# Side-chain recognition between a minibinder and a DUF86 protein

The starting design was a 94-residue minibinder set against the largely helical surface of a DUF86 domain-containing protein from Cyanophyceae. All structures and binding effects described here were predicted rather than measured.

Target sequence: MSRVNPAIVMAKLAYMKQYLLDLIRFKDISLEDYLNSDNHYVVERLLQLIADVQTDVNRHLIKGLGGVQPRENAETAIVINSLGVIEIGLAQKMSASIGLRNVIVHLYDELNPEIVHGAISKTITDYAQYQRQILNYLDALEKNNDA

Starting binder sequence: DDDRAFRLARRLFRRFLRHFLRGDSMPFFHAFFSRMHRPSHLDFDDDDAFAEFAFKFAPFVGEVFDEDELREVLDDEDDDDRERLLRYARRDRR

Predicted complex (target, then binder):
């Protein structure tokens, strides 16, 4: 059966945590300060980077667990839920996060900046859950695979 | 030999990553990790790439972190493995 190397996944998650720590600096920014400064560009980039690491981790896990790669990146979170990696409630939130990333990257002229501002705290909370559930899963794999 | 050194380096690096991810990071983890050459998350796509990075990481660990800090990172290893990893990380630099 295909294998997951927990250390590779953890290295990817470490980049995500660095981006989340940078995002925390904007946790309490007012909507006014967000809109009237260059801060929105930084937040948009961080949300993109965080979601892109998630996609990479999800696809790496799908490959290592012998799952079927979905065509859409947002569906990768649903697939790892079906493989038992994360809970369904979190998977729905993770899929929505990739959806927002797609609007930022591909539909920028249609982007509602108030939605992105509102996503700061939610991203911090939801991705902390993601990291915890992925790490718990990897710990379980190490116990089963340790010699 | 090189195979043993690579195994120890990978395990040591994995423990630092896990410690950082659990939120038990030491004050220098963010600065330390950002001072490593900027590999992207895409650079960790197989075991050989991970092992090479881990092997370059190991000498830096012994220069930056004291024994108490290293023991904290290695706290969840069993005693024999922890002492083996600690000795590897603190290698003589004469």
């Amino acid at each position: 059966m295909s294998r997951v190397n927990p250390a590779i996944v953890m290295a990817k998650l470490a980049y995500m945590k660095q981006y989340l720590l940078d995002l925390i600096r904007f946790k309490d920014i007012s909507l006014e300060d967000y809109l009237n400064s260059d801060n929105h560009y930084v937040v948009e980039r961080l949300l993109q980077l965080i979601a892109d690491v998630q996609t990479d981790v999800n696809r790496h896990l799908i490959k290592g667990l012998g799952g079927v790669q979905p065509r859409e990146n947002a569906e990768t979170a649903i697939v790892i839920n079906s493989l038992g990696v994360i809970e369904i409630g979190l998977a729905q939130k993770m899929s929505a996060s990739i959806g927002l990333r797609n609007v930022i990257v591909h539909l920028y002229d249609e982007l509602n900046p108030e939605i992105v501002h509102g996503a700061i705290s939610k991203t911090i909370t939801d991705y902390a859950q993601y990291q915890r559930q992925i790490l718990n899963y990897l710990d379980a794999l190490e116990k089963n695979n340790d010699a | 030999d090189d195979d043993r050194a690579f195994r120890l380096a990978r395990r040591l690096f994995r423990r630092f990553l896990r410690h950082f991810l659990r939120g038990d990071s030491m004050p220098f983890f963010h600065a330390f990790f950002s001072r490593m050459h900027r590999p992207s998350h895409l650079d960790f796509d197989d075991d050989d790439a991970f092992a090479e990075f881990a092997f370059k990481f190991a000498p830096f660990v012994g220069e930056v972190f004291d024994e108490d800090e290293l023991r904290e990172v290695l706290d969840d290893e069993d005693d024999d493995d922890r002492e083996r990893l600690l000795r590897y990380a603190r290698r003589d630099r004469r």

The binder's first helix laid Arg14, Leu17, Phe20 and Leu21 along the target's surface from Ala7 to Leu21. On the same helix, Arg14 formed a salt bridge with target Glu142, while Arg18 and Arg22 paired with target Asp139. The second helix and the following loop gathered around target Tyr15, with binder Phe44 also touching target Ala11. From the third helix, Phe50 rested on target Ala7 and Ile8.

Each new design was made from the best one so far, called the working design, and compared with it.

## Design 1: L21V

With L21V, predicted binding deteriorated relative to the working design. Leu21, on the binder's first helix, had nestled among target Met10, Leu13, Lys17 and Leu135. The variant could not be placed reliably on the target. Valine is shorter and less suited to a helix, so it probably failed to fill this largely nonpolar site. Leucine was retained.

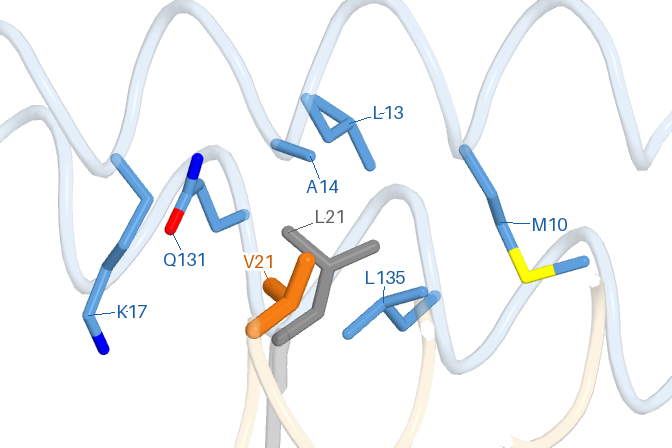
L21V is shown near target Met10, Leu13, Lys17 and Leu135, with the old side chain gray, the new one orange and target residues blue. Dashes in these pictures mark polar contacts in a single prediction; the description keeps to bonds found in a majority of the models.

## Design 2: R14V, L21Q and L42M

The modelled engagement of the R14V, L21Q and L42M variant faded sharply. No dependable binding geometry emerged. Valine could not reproduce binder Arg14's salt bridge with target Glu142, and glutamine brought a polar amide to Leu21's hydrophobic site. Binder Leu42, in the loop, had only grazed target Lys12 and Asp56. The first two changes seemed the likelier causes, but their effects could not be separated, and all three were discarded.

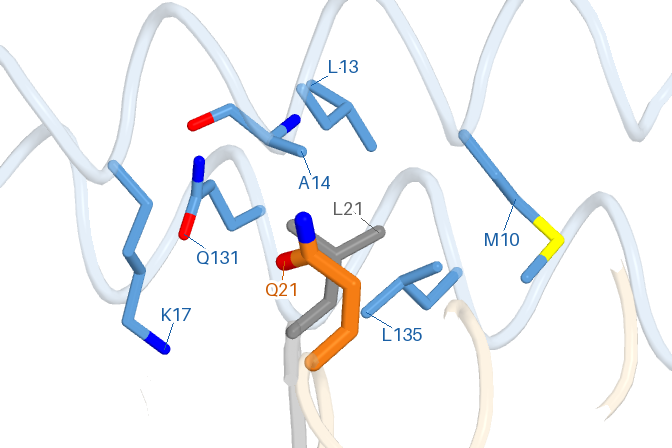
L21Q is shown beside target Met10, Leu13, Lys17 and Leu135.

## Design 3: L17G

Predicted binding went down with L17G. Leu17, on the binder's first helix, had covered target Met10 and Ala11, and without it the binder's position became uncertain. Glycine offers no side chain to bury and makes a helix more flexible, either of which could have accounted for the loss. Leu17 stayed.

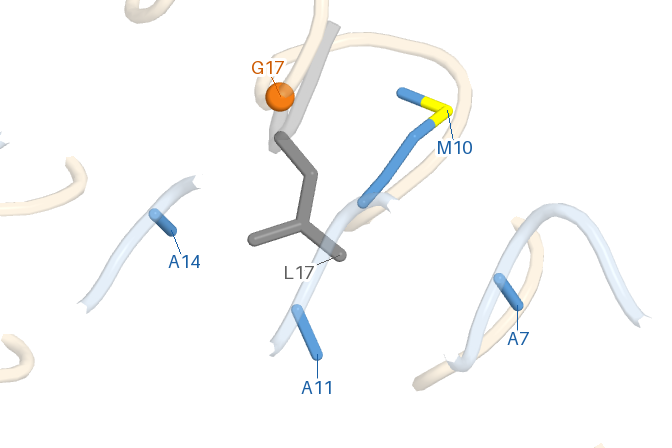
L17G is shown against target Ala7, Met10, Ala11 and Ala14.

## Design 4: R14Q, F44Y and D47S

Under R14Q, F44Y and D47S, computed affinity for the target fell. The model gave no trustworthy arrangement of the complex. Glutamine removed the charge that paired binder Arg14 with target Glu142. Tyrosine added a hydroxyl to the loop residue lying on target Ala11 and Tyr15, and serine shortened the third-helix residue that had hydrogen-bonded to target Asn5. Any of these might have contributed, and none was kept.

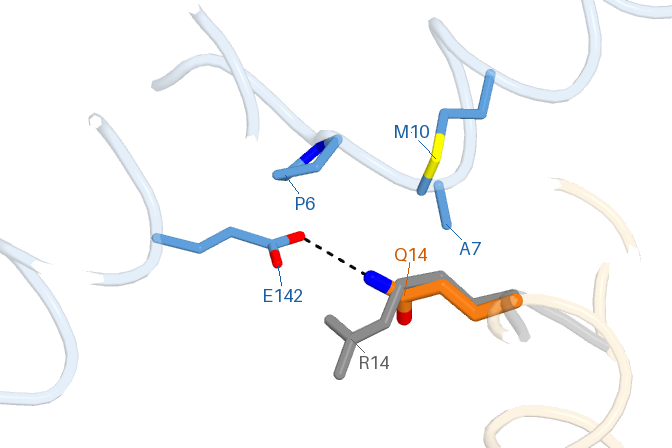
R14Q is shown near target Pro6, Ala7, Met10 and Glu142.

## Design 5: L17K, L21A and L42I

With L17K, L21A and L42I, predicted binding deteriorated greatly. The binder no longer had a well-defined placement. Both first-helix leucines had touched target Met10; one now carried a charge and the other was cut back to a methyl group. Loss of this hydrophobic cover was a plausible explanation, although the loop change could not be excluded. The working design was unchanged.

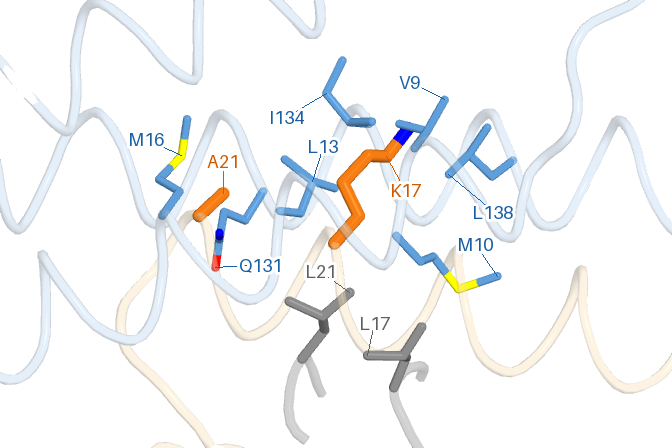
L17K and L21A are shown with the variant laid onto the earlier design's pose, near target Val9, Met10, Leu13 and Leu138.

## Design 6: F13L, M36L and F44L

The F13L, M36L and F44L variant was predicted to engage the target more strongly. Binder position 13, on the first helix, made no lasting target contact before or after. On the second helix, Leu36 brushed target Tyr15, which methionine had not steadily reached. In the loop, Leu44 kept phenylalanine's contacts with target Ala11 and Tyr15 and lay against Lys12 in place of a backbone hydrogen bond to it.

Nearby, binder Asp45 gained a salt bridge with target Lys12, though it also approached the like-charged target Asp56. Binder Leu42 settled against Asp56, while binder Asp47 lost its hydrogen bond to target Asn5. The loop may have found a better seat, but no single change could be credited from this comparison. All three entered the working design.

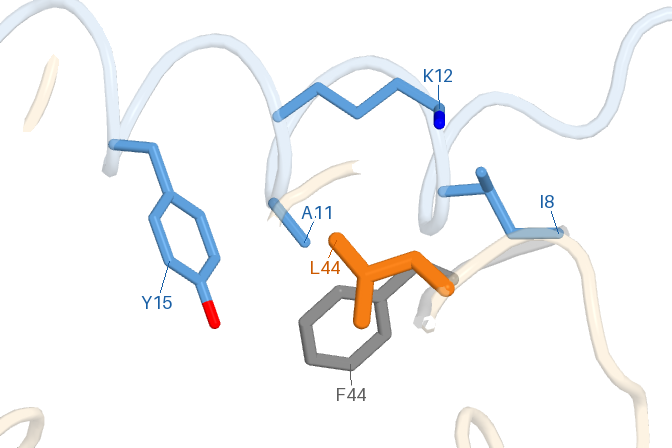
F44L is shown among target Ile8, Ala11, Lys12 and Tyr15.

## Design 7: L17I, P39M and L42I

Predicted binding dropped steeply with L17I, P39M and L42I. No convincing complex was obtained. Isoleucine matches leucine in size but branches next to the backbone, which might have spoiled the fit of binder position 17 on target Met10 and Ala11. Binder Pro39 had lightly touched target Tyr15, and Leu42 had rested on target Asp56, so those changes could also have mattered. The set was rejected.

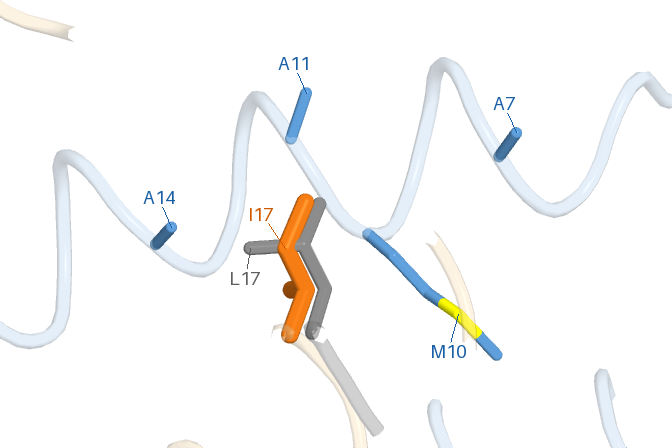
L17I is shown facing target Ala7, Met10, Ala11 and Ala14.

## Design 8: R10E

Under R10E, modelled affinity rose. Arg10, on the binder's first helix, had only skimmed target Asn5 and Ala7. Glutamate hydrogen-bonded to Asn5 and lay against Ala7. Its shorter side chain and hydrogen-bond-accepting carboxylate appeared to suit the asparagine amide at this edge of the site. Glu10 was carried forward.

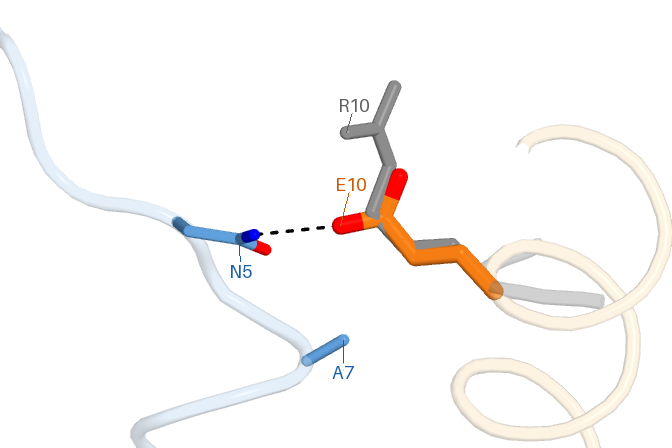
R10E is shown beside target Asn5 and Ala7.

## Design 9: R18Q

With R18Q, predicted binding was essentially unchanged. Glutamine preserved this first-helix position's contact with target Met10 but gave up the salt bridge with target Asp139. Binder Phe20 gained packing against target Ala14, Lys17 and Leu21, while other contacts lapsed, including binder Glu10's hydrogen bond to target Asn5. Either the gains offset the losses or the salt bridge contributed little. The working design kept Arg18.

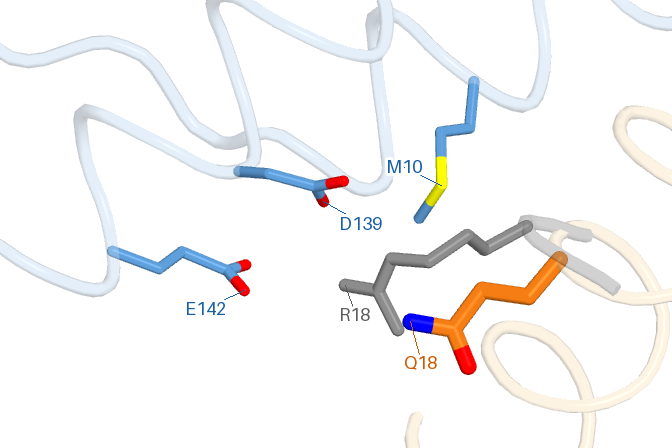
R18Q is shown near target Met10, Asp139 and Glu142.

## Design 10: L44F

The L44F variant's computed engagement with the target faded. Back in the binder's loop, phenylalanine touched target Ala11 and Lys12 but lost leucine's contact with Tyr15. Because this reversed just one change from Design 6, it showed that the predictions preferred leucine here, at least in this background. The smaller, more pliable side chain probably fitted better beside the tyrosine ring, and it was retained.

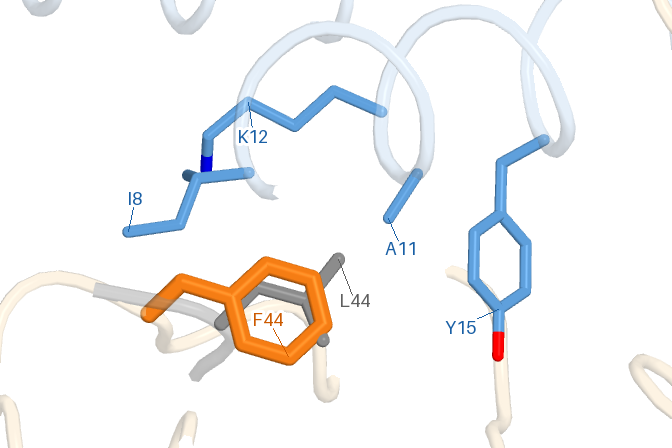
L44F is shown among target Ile8, Ala11, Lys12 and Tyr15.

## Design 11: F50W

Predicted binding went up with F50W. On the binder's third helix, tryptophan kept phenylalanine's contacts with target Ala7 and Ile8 and extended to Ala11. Binder Phe53 also came to rest on target Tyr15, although binder Pro39 lost a backbone hydrogen bond to that residue. Small alanines leave room for a broad ring, and the indole probably buried more of this nonpolar surface. Trp50 joined the working design.

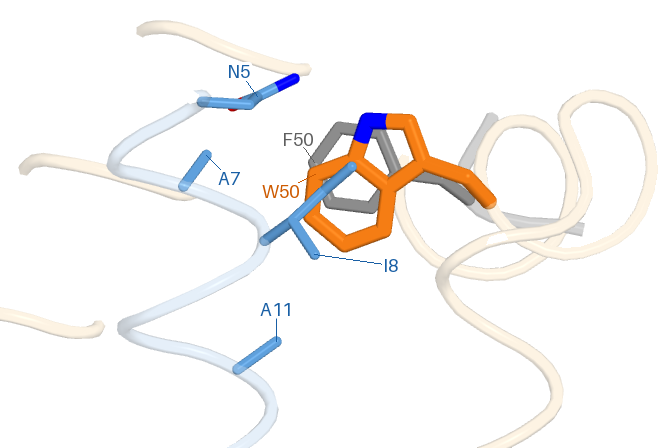
F50W is shown over target Asn5, Ala7, Ile8 and Ala11.

## Design 12: H37R

Under H37R, predicted affinity held about steady. Neither side chain at this position on the binder's second helix made sustained contact with the target. Small shifts occurred elsewhere: at target Tyr15, binder Pro39 regained its hydrogen bond and binder Phe53 withdrew. The added charge apparently had no partner to act on, and His37 remained.

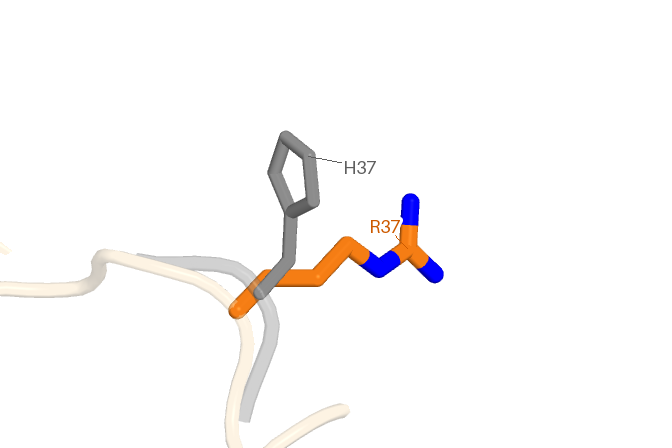
H37R is shown with no target residue close enough to be drawn.

## Design 13: R14Y, P39H and F57L

With R14Y, P39H and F57L, predicted binding improved. On the binder's first helix, Tyr14 retained arginine's contacts with target Ala7 and Met10, reached Pro6, and replaced the salt bridge to Glu142 with packing and a hydrogen bond. A ring tipped with a hydroxyl plausibly suited this nonpolar patch with an acidic rim.

On the second helix, His39 made a backbone hydrogen bond with target Tyr15, where proline had leaned against it. Binder position 57, on the third helix, had no steady target contact in either form. The second helix also rearranged its contacts: Phe29 gained target Lys17, Leu36 gained target Ala14, and Phe33 traded target Ala14 and Tyr15 for Leu21. The benefit could be assigned only to the three changes together, and all were adopted.

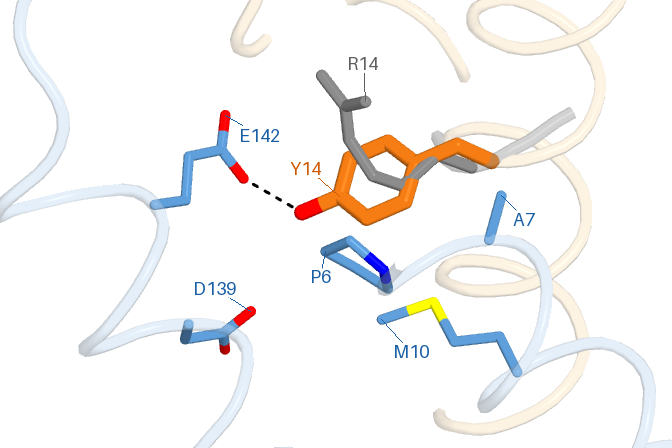
R14Y is shown beside target Pro6, Ala7, Met10 and Glu142.

## Design 14: L17M

The L17M variant was expected to engage the target less strongly. Methionine touched target Met10 and Ala11 just as leucine had, and binder Ser40 even gained a backbone hydrogen bond to target Tyr15, so the contacts did not explain the decline. Together with the other replacements at binder position 17, the result suggested that leucine's particular shape mattered beyond its hydrophobicity. Leu17 was kept.

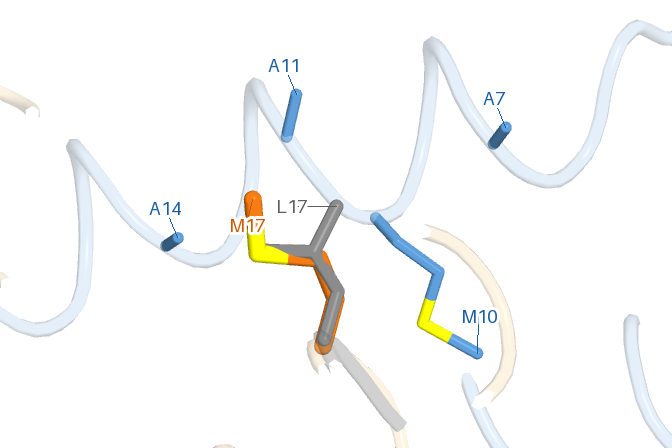
L17M is shown against target Ala7, Met10, Ala11 and Ala14.

## Design 15: D3E

Predicted binding stayed about level with D3E. Near the start of the binder's first helix, neither aspartate nor glutamate maintained contact with the target. The change preserved the charge and added only a methylene group, presumably leaving the interface undisturbed. It was not adopted.

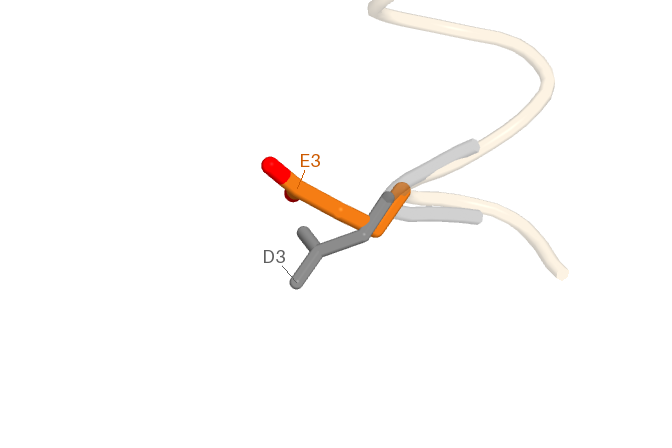
D3E is shown with no target residue near enough to be drawn.

## The resulting complex

Design 13 was the best overall, with a confidently modelled interface and far better predicted binding than the starting design. It carried R10E, F13L, R14Y, M36L, P39H, F44L, F50W and F57L.

Final binder sequence: DDDRAFRLAERLLYRFLRHFLRGDSMPFFHAFFSRLHRHSHLDLDDDDAWAEFAFKLAPFVGEVFDEDELREVLDDEDDDDRERLLRYARRDRR

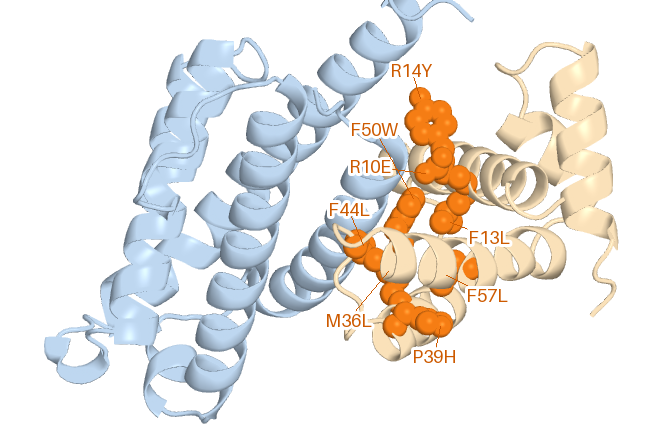
The whole final complex is shown with the target pale blue, the binder pale orange and the side chains that differ from the start as orange spheres.

## What the predictions favored

The predictions favored close hydrophobic cover of the target's surface around Ala7, Met10 and Ala11. Leucines at binder positions 17 and 21 were central, and every design that replaced either fared worse. Leucine was also preferred to phenylalanine at binder position 44, whereas position 50 benefited from the larger tryptophan. Binder Phe20, Phe29, Phe33, Leu36 and Phe53 extended the cover across target Ala14, Tyr15, Lys17 and Leu21, though their individual contributions were not isolated.

At the edges, the models favored glutamate at binder position 10, facing target Asn5. Tyrosine at position 14, bridging the nonpolar patch and target Glu142, belonged to a favorable combination. Binder arginines 11, 15, 18 and 22 met target Glu142 and Asp139, and binder Asp45 met target Lys12, although the charge at position 18 appeared dispensable.

The predictions argued against shrinking or reshaping binder Leu17 and Leu21 and, less directly, against making either polar or charged. Single changes at binder positions 3 and 37, away from the interface, offered no predicted gain.